Tuning a helical minibinder against a MarR family regulator

The starting design was an 80-residue helical minibinder, modelled against a DNA-binding MarR family transcriptional regulator from Microbacteriaceae. Its second helix lay along a target helix, while its fourth reached over neighbouring strands and loops.

Target sequence: MTFPPVMTALAATAVDEPPLLEAVSAFAALEHQNSQVIGVLSGRLGIGKTDLRALVYLSRSPGSMPKALAEHLQLSTGATTNLIDRMEAAGLLTRVPNPDDRRSSVLELAETGVQAAHEVSVFYRHVFREAVEPHHFKVLSAAMRSIGDAIGRAAEAADQTTGG

Starting design: LSNRNYTPEEREMIEYYEWLVDQDPYEAYIQLRLHVFKLEREEIGTEEGRRLIETLLEILDHYLPEQSRHFIRRVRERLA

Here is the predicted structure of the unmutated complex.
């Protein structure tokens, strides 16, 4: 005796392919390993993990205002000010006048901060170069961007349904 | 870039950074800034050093204008 209608339909519509399940599992492992690397890199640079996240953000978003940094780090205004003060005292960044609005400041990496950002870049380039065959980088980059965008869309959609 | 005559050193520098910007503009911006900082530490008191810094700023302004506008302004203020 077989269960052809129900079991066949479930198999045809519900079963994800093993490569999809492997990719989802690999993403979770990647997230975990990268979290460990953030601890290692921040320790090596002699800064906190949140300071390292700020460094990476400012490296990619030069001229950001303190408000944008606070939003990125999900920190209060006060916590962000304390972080900026600490990083400025360590020579990693400076507050500079905003040329578009002299009443406000923007954040620029100082030389030591740019050097630290370079060390982070070199680290990840070595990791990717060792882990991935060169001819795969084009498809890898496209897939990673697509996954990142889809995660962002899904997160925004979930927030809107929760809010509504 | 500008149409001014570049020294052989400047032309090699321009060619390298044009290649790097094409390959990885994020890394190019890091390396260009570090190069400016190094020249400011080591060569700012010389005409040659100031000329090399200006060439790097021209590269930044031409290839990475939006990213670099605040950086370029601040460096030029220090050169003035």
């Amino acid at each position: 005796m077989t269960f052809p209608p129900v079991m066949t339909a479930l198999a045809a519509t519900a079963v994800d392919e093993p490569p999809l399940l492997e990719a989802v599992s690999a993403f979770a492992a990647l997230e975990h390993q990268n979290s460990q690397v953030i601890g290692v890199l921040s320790g090596r640079l002699g800064i906190g993990k949140t300071d390292l996240r700020a460094l990476v953000y400012l490296s990619r978003s030069p001229g950001s205002m303190p408000k944008a940094l606070a939003e990125h780090l999900q920190l209060s205004t006060g916590a962000t000010t304390n972080l900026i003060d600490r990083m400025e005292a360590a020579g990693l960044l400076t507050r500079v006048p905003n040329p578009d609005d002299r009443r406000s400041s923007v954040l620029e990496l100082a030389e030591t901060g740019v050097q630290a950002a370079h060390e982070v870049s070199v680290f990840y380039r070595h990791v990717f170069r060792e882990a991935v065959e060169p001819h795969h980088f084009k498809v890898l980059s496209a897939a990673m961007r697509s996954i990142g965008d889809a995660i962002g869309r899904a997160a925004e959609a979930a927030d809107q349904t929760t809010g509504g | 870039l500008s149409n001014r005559n570049y020294t052989p050193e400047e032309r090699e520098m321009i060619e390298y950074y044009e290649w790097l910007v094409d390959q990885d503009p994020y890394e190019a911006y890091i390396q260009l800034r570090l190069h400016v900082f190094k020249l400011e530490r080591e060569e700012i008191g010389t005409e040659e050093g100031r000329r090399l810094i200006e060439t790097l700023l021209e590269i930044l302004d031409h290839y990475l204008p939006e990213q670099s506008r605040h950086f370029i302004r601040r460096v030029r203020e220090r050169l003035a």

On the binder's second helix, I30, L34 and F37 covered the target stretch from E111 to H118, flanked by salt bridges from E27 to target R125 and from R41 to target E111. On its fourth helix, H70, R73 and R74 met the surface around target V96 and P99. Every structure and every verdict of better or worse here came from computation, with no affinity measured.

The first mutant, E27D with R33K and L34V, ranked about level with the start. The shorter D27 kept a hydrogen bond to target S121 but lost H118 and R125, while K33 gained one to the backbone of target L109. V34 still offered a nonpolar side chain to target V114 and H118. The starting design remained the current lead.

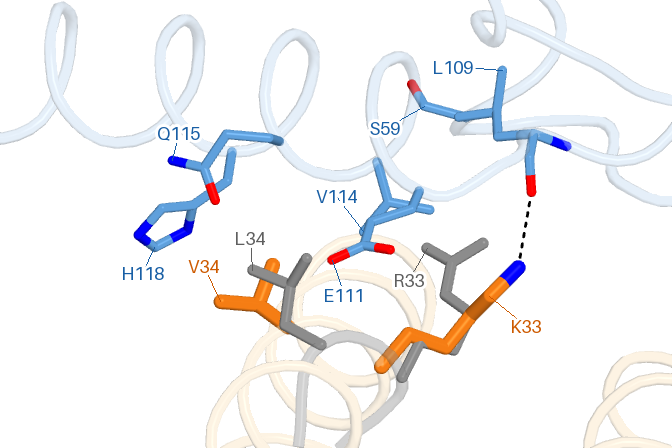
L34V and R33K near target L109, V114 and H118, with old side chains gray, new ones orange and target residues blue. Throughout, dashed lines are the polar contacts of just the one model drawn; the description keeps to bonds found in a majority of the models.

Y26K, L34E and R74V together ranked far worse. The complex could not be modelled reliably, so the new contacts were unknown. Putting a charge where leucine had covered target V114 was a plausible cause, though the mutant also gave up the tyrosine that hydrogen-bonded to target S59.

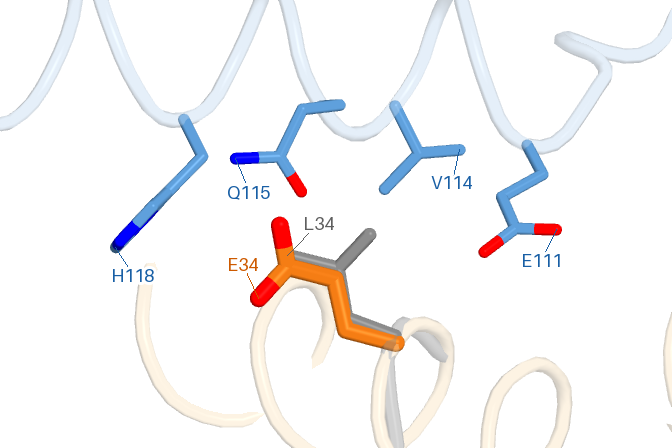
L34E, overlaid on the earlier design's pose, beside target V114, Q115 and H118.

With L34M, F37M and Q67R, predicted binding was essentially unchanged. The flexible, greasy methionines reached the same target residues as their predecessors, and R67 rested against target P62 as the glutamine had. These mutations were not kept.

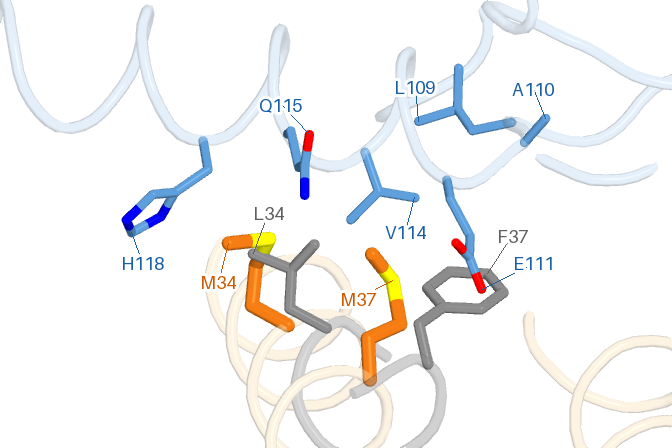
L34M and F37M with target E111, V114, Q115 and H118.

Y29W on its own ranked far better and became the current lead. Tyrosine had leaned against target P62. Tryptophan kept that contact and added a hydrogen bond to the backbone of target S59, while binder Q31 and R33 found new hydrogen bonds nearby. The broad indole probably suited the proline ring, and its NH offered a donor for a backbone carbonyl.

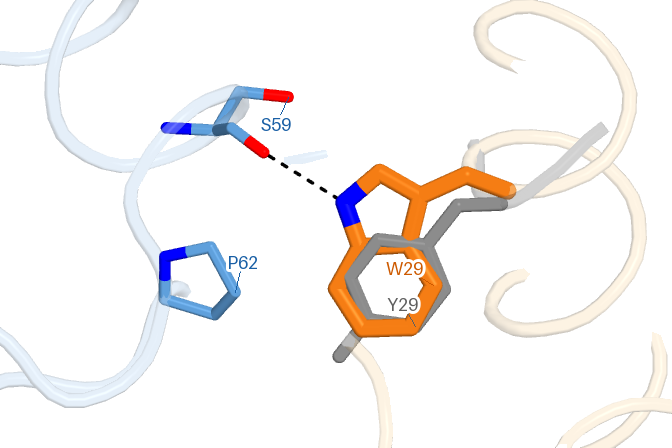
Y29W beside target S59 and P62.

Adding D24P, I30F and F71I weakened predicted binding, and they were dropped. P24 lost the salt bridge that aspartate made with target R125 in the current lead. F30 spread from target H118 onto A117 and S121, but binder Q31 lost its hydrogen bond to H118. Binder position 71 stayed peripheral. Either the missing charge or the bulkier ring could have been responsible.

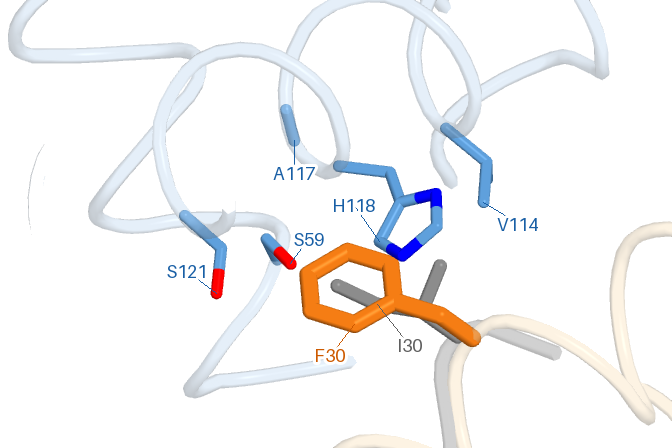
I30F with target A117, H118 and S121.

The combination of Q31L, F37Y and I59V left the ranking about where it was. Y37 gained a hydrogen bond to the backbone of target L109, whereas L31 traded its bond to target H118 for simple packing. Binder V59 lay away from the interface. A gain and a loss may have cancelled, and the current lead stood.

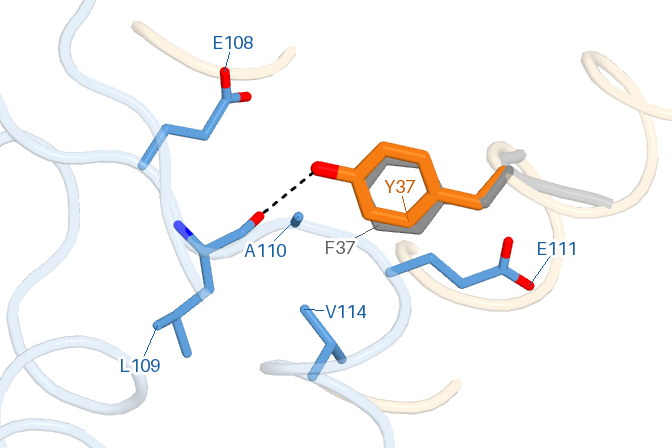
F37Y near target L109, A110 and E111.

F37Y, R73Q and R74M gave stronger predicted binding, and all three joined W29 in the current lead. Y37 again bonded to the target L109 backbone. Q73 kept the arginine's contact with target P99 and added a hydrogen bond to the P97 backbone, while M74 took over against target V96. Uncharged side chains plausibly suited this valine and proline surface, although no single mutation could be credited.

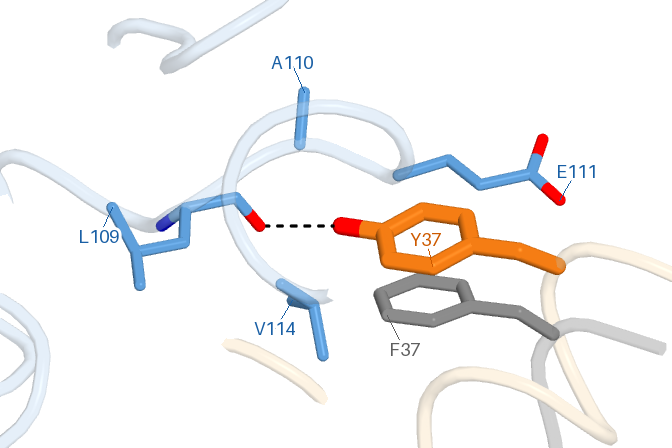
F37Y beside target L109, A110, E111 and V114.

Y37F, H70F and Q73F made little difference to the ranking and were set aside. The hydrogen bonds to the target L109 and P97 backbones disappeared, but F37 regained target V114, F73 added V96, and F70 covered the same residues as histidine. Nonpolar contact apparently could stand in for those bonds.

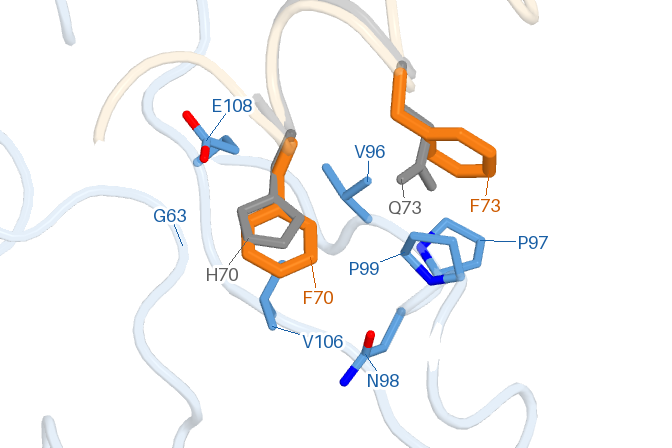
H70F and Q73F with target G63, V96, P97, P99, V106 and E108.

Predicted binding was far weaker with R33H, F71W and E77L. No dependable binding arrangement emerged. Binder R33 had lain against target V114, while F71 and E77 only grazed the target. The shorter histidine or the bulky tryptophan might have disturbed the fit, but the contacts could not settle it.

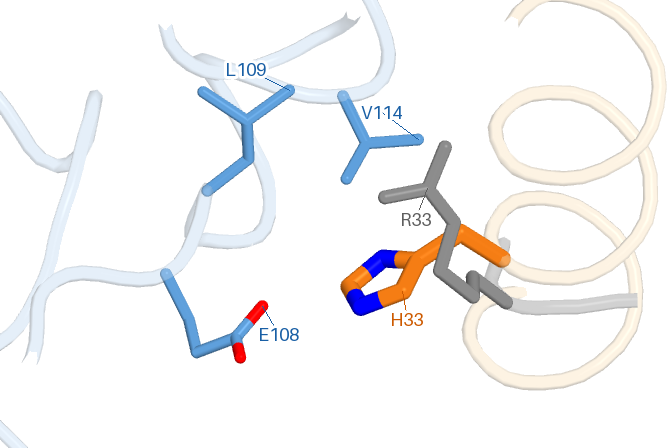
R33H near target E108, L109 and V114.

D24Y, R41Y and E77Q also ranked far worse, with the binder's placement left uncertain. The tyrosines removed the charges that had paired with target R125 and E111, at opposite ends of the contacted helix. Losing both salt bridges together was a reasonable suspect.

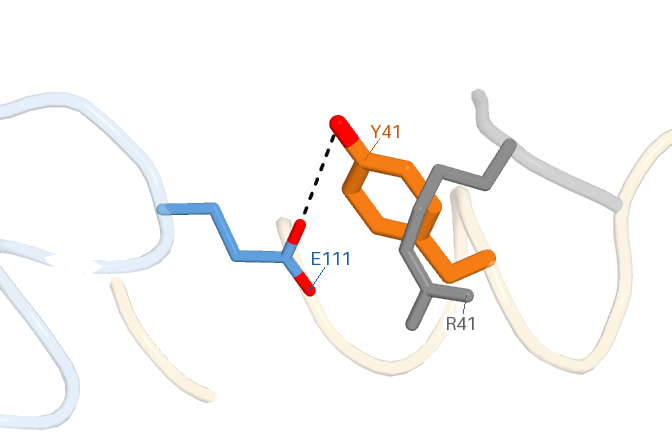
R41Y beside target E111.

The single mutation L34A made predicted binding much weaker. Leucine had covered target V114 and Q115, but alanine touched only H118 as the binder shifted position. Binder I30 left target V114, and D24 and E27 lost their links to target R125 and H118. A methyl group was probably too small to keep the helix seated.

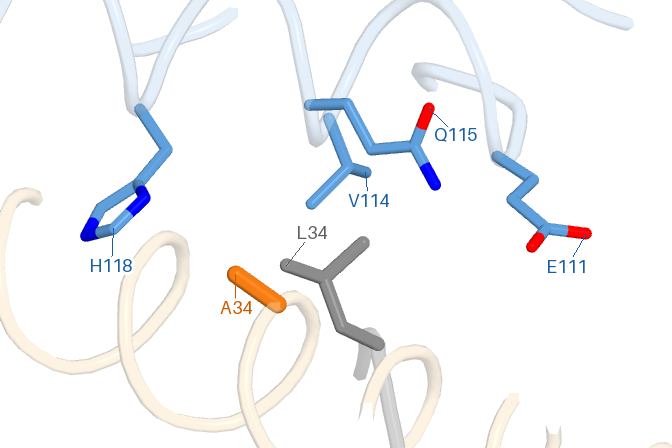
L34A with target V114, Q115 and H118.

A mutant carrying E27Y, L34P and Q73A ranked far below the current lead. Its model was too uncertain to read. Proline probably distorted the binder's main contact helix, but the glutamate that bonded to target H118 and the glutamine that bonded to the P97 backbone were also gone.

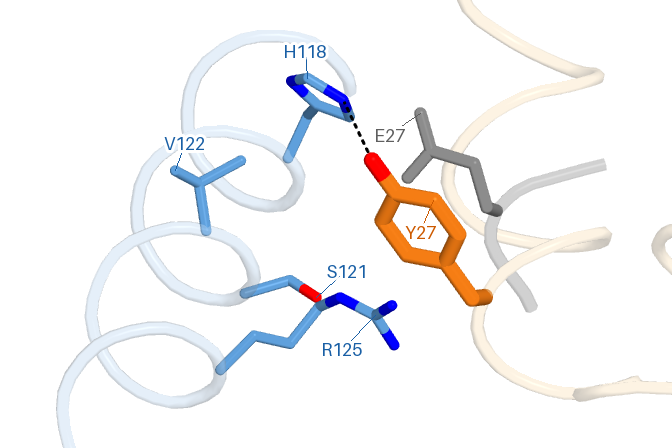
E27Y near target H118, S121 and R125.

For E27N, K38N and H70W, predicted binding was weaker. N27 lost the hydrogen bond to target H118, and W70 lost contact with target P99 while keeping G63, V106 and E108. Binder position 38 stayed at the fringe. Tryptophan may have been too large where phenylalanine had fitted, though its effect was not isolated.

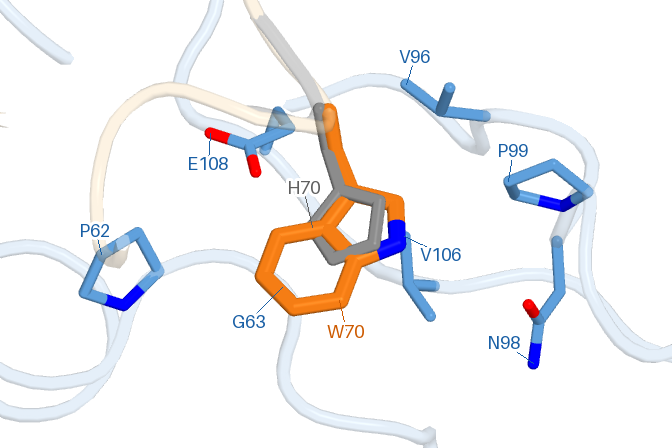
H70W among target G63, P99, V106 and E108.

Q31P, L34K and Y37L ranked much worse, yielding no trustworthy complex. This mutant put a proline in the binder's second helix, set a charge in place of the leucine facing target V114, and removed the tyrosine that bonded to the target L109 backbone. Any of these could have contributed.

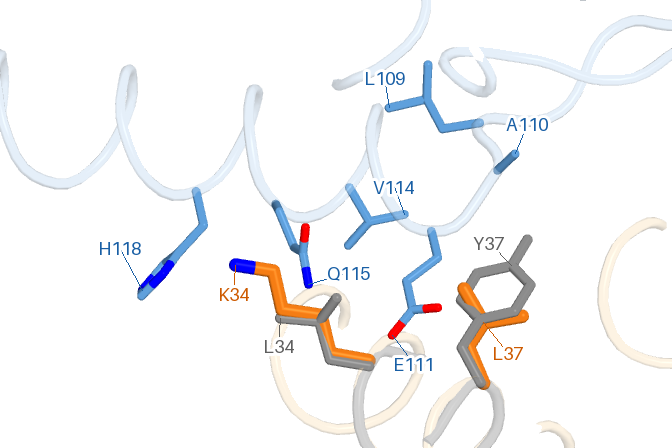
L34K and Y37L, overlaid on the earlier design's pose, with target L109, E111, V114 and Q115.

L34Q alone left predicted binding far weaker. Glutamine still reached target V114 and exchanged Q115 for H118, while binder I30 slipped off V114. The tolerated valine had touched the same target residues as this glutamine, so polarity was the likelier problem: an amide gave up water without finding a hydrogen bond to the target.

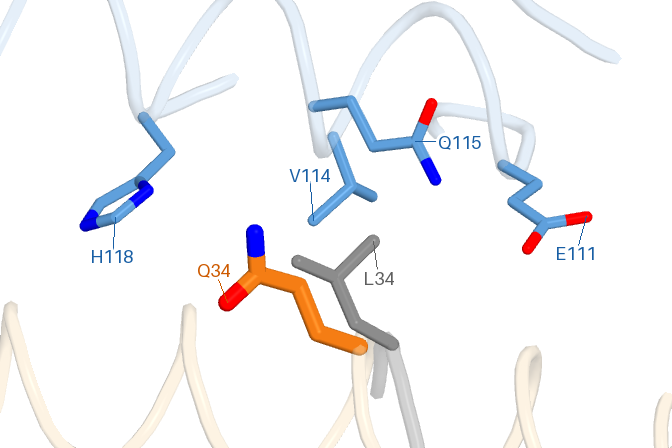
L34Q beside target V114, Q115 and H118.

The best design overall carried Y29W, F37Y, R73Q and R74M. It ranked far better than the start, and its interface was predicted with confidence.

Final design: LSNRNYTPEEREMIEYYEWLVDQDPYEAWIQLRLHVYKLEREEIGTEEGRRLIETLLEILDHYLPEQSRHFIQMVRERLA

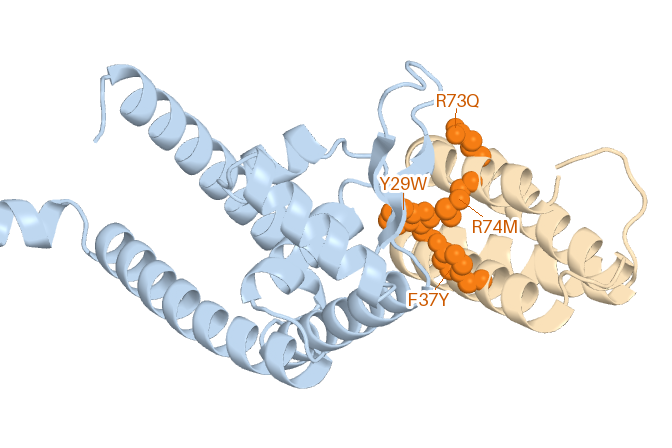
The final complex, with the target pale blue, the binder pale orange and side chains changed from the start as orange spheres.

The predictions favored a nonpolar core over target V114, built from binder I30 and L34 with R33 alongside. Position 34 needed a medium-sized hydrophobic side chain: leucine served, and valine and methionine were tolerated in combinations. Alanine and glutamine were each very costly there, and every mutant with a charge or proline at that position fared badly.

Tryptophan at binder position 29, against target S59 and P62, gave the clearest predicted gain. Its backbone hydrogen bond was absent from the final model, so the ring's packing may matter more. Elsewhere, the better-ranked designs had tyrosine or phenylalanine at 37, histidine or phenylalanine at 70, and uncharged residues at 73 and 74 over target V96 and P99. On less direct evidence, the predictions also favored keeping binder D24 and R41 opposite target R125 and E111, retaining an acidic residue at 27, and keeping proline out of the second helix.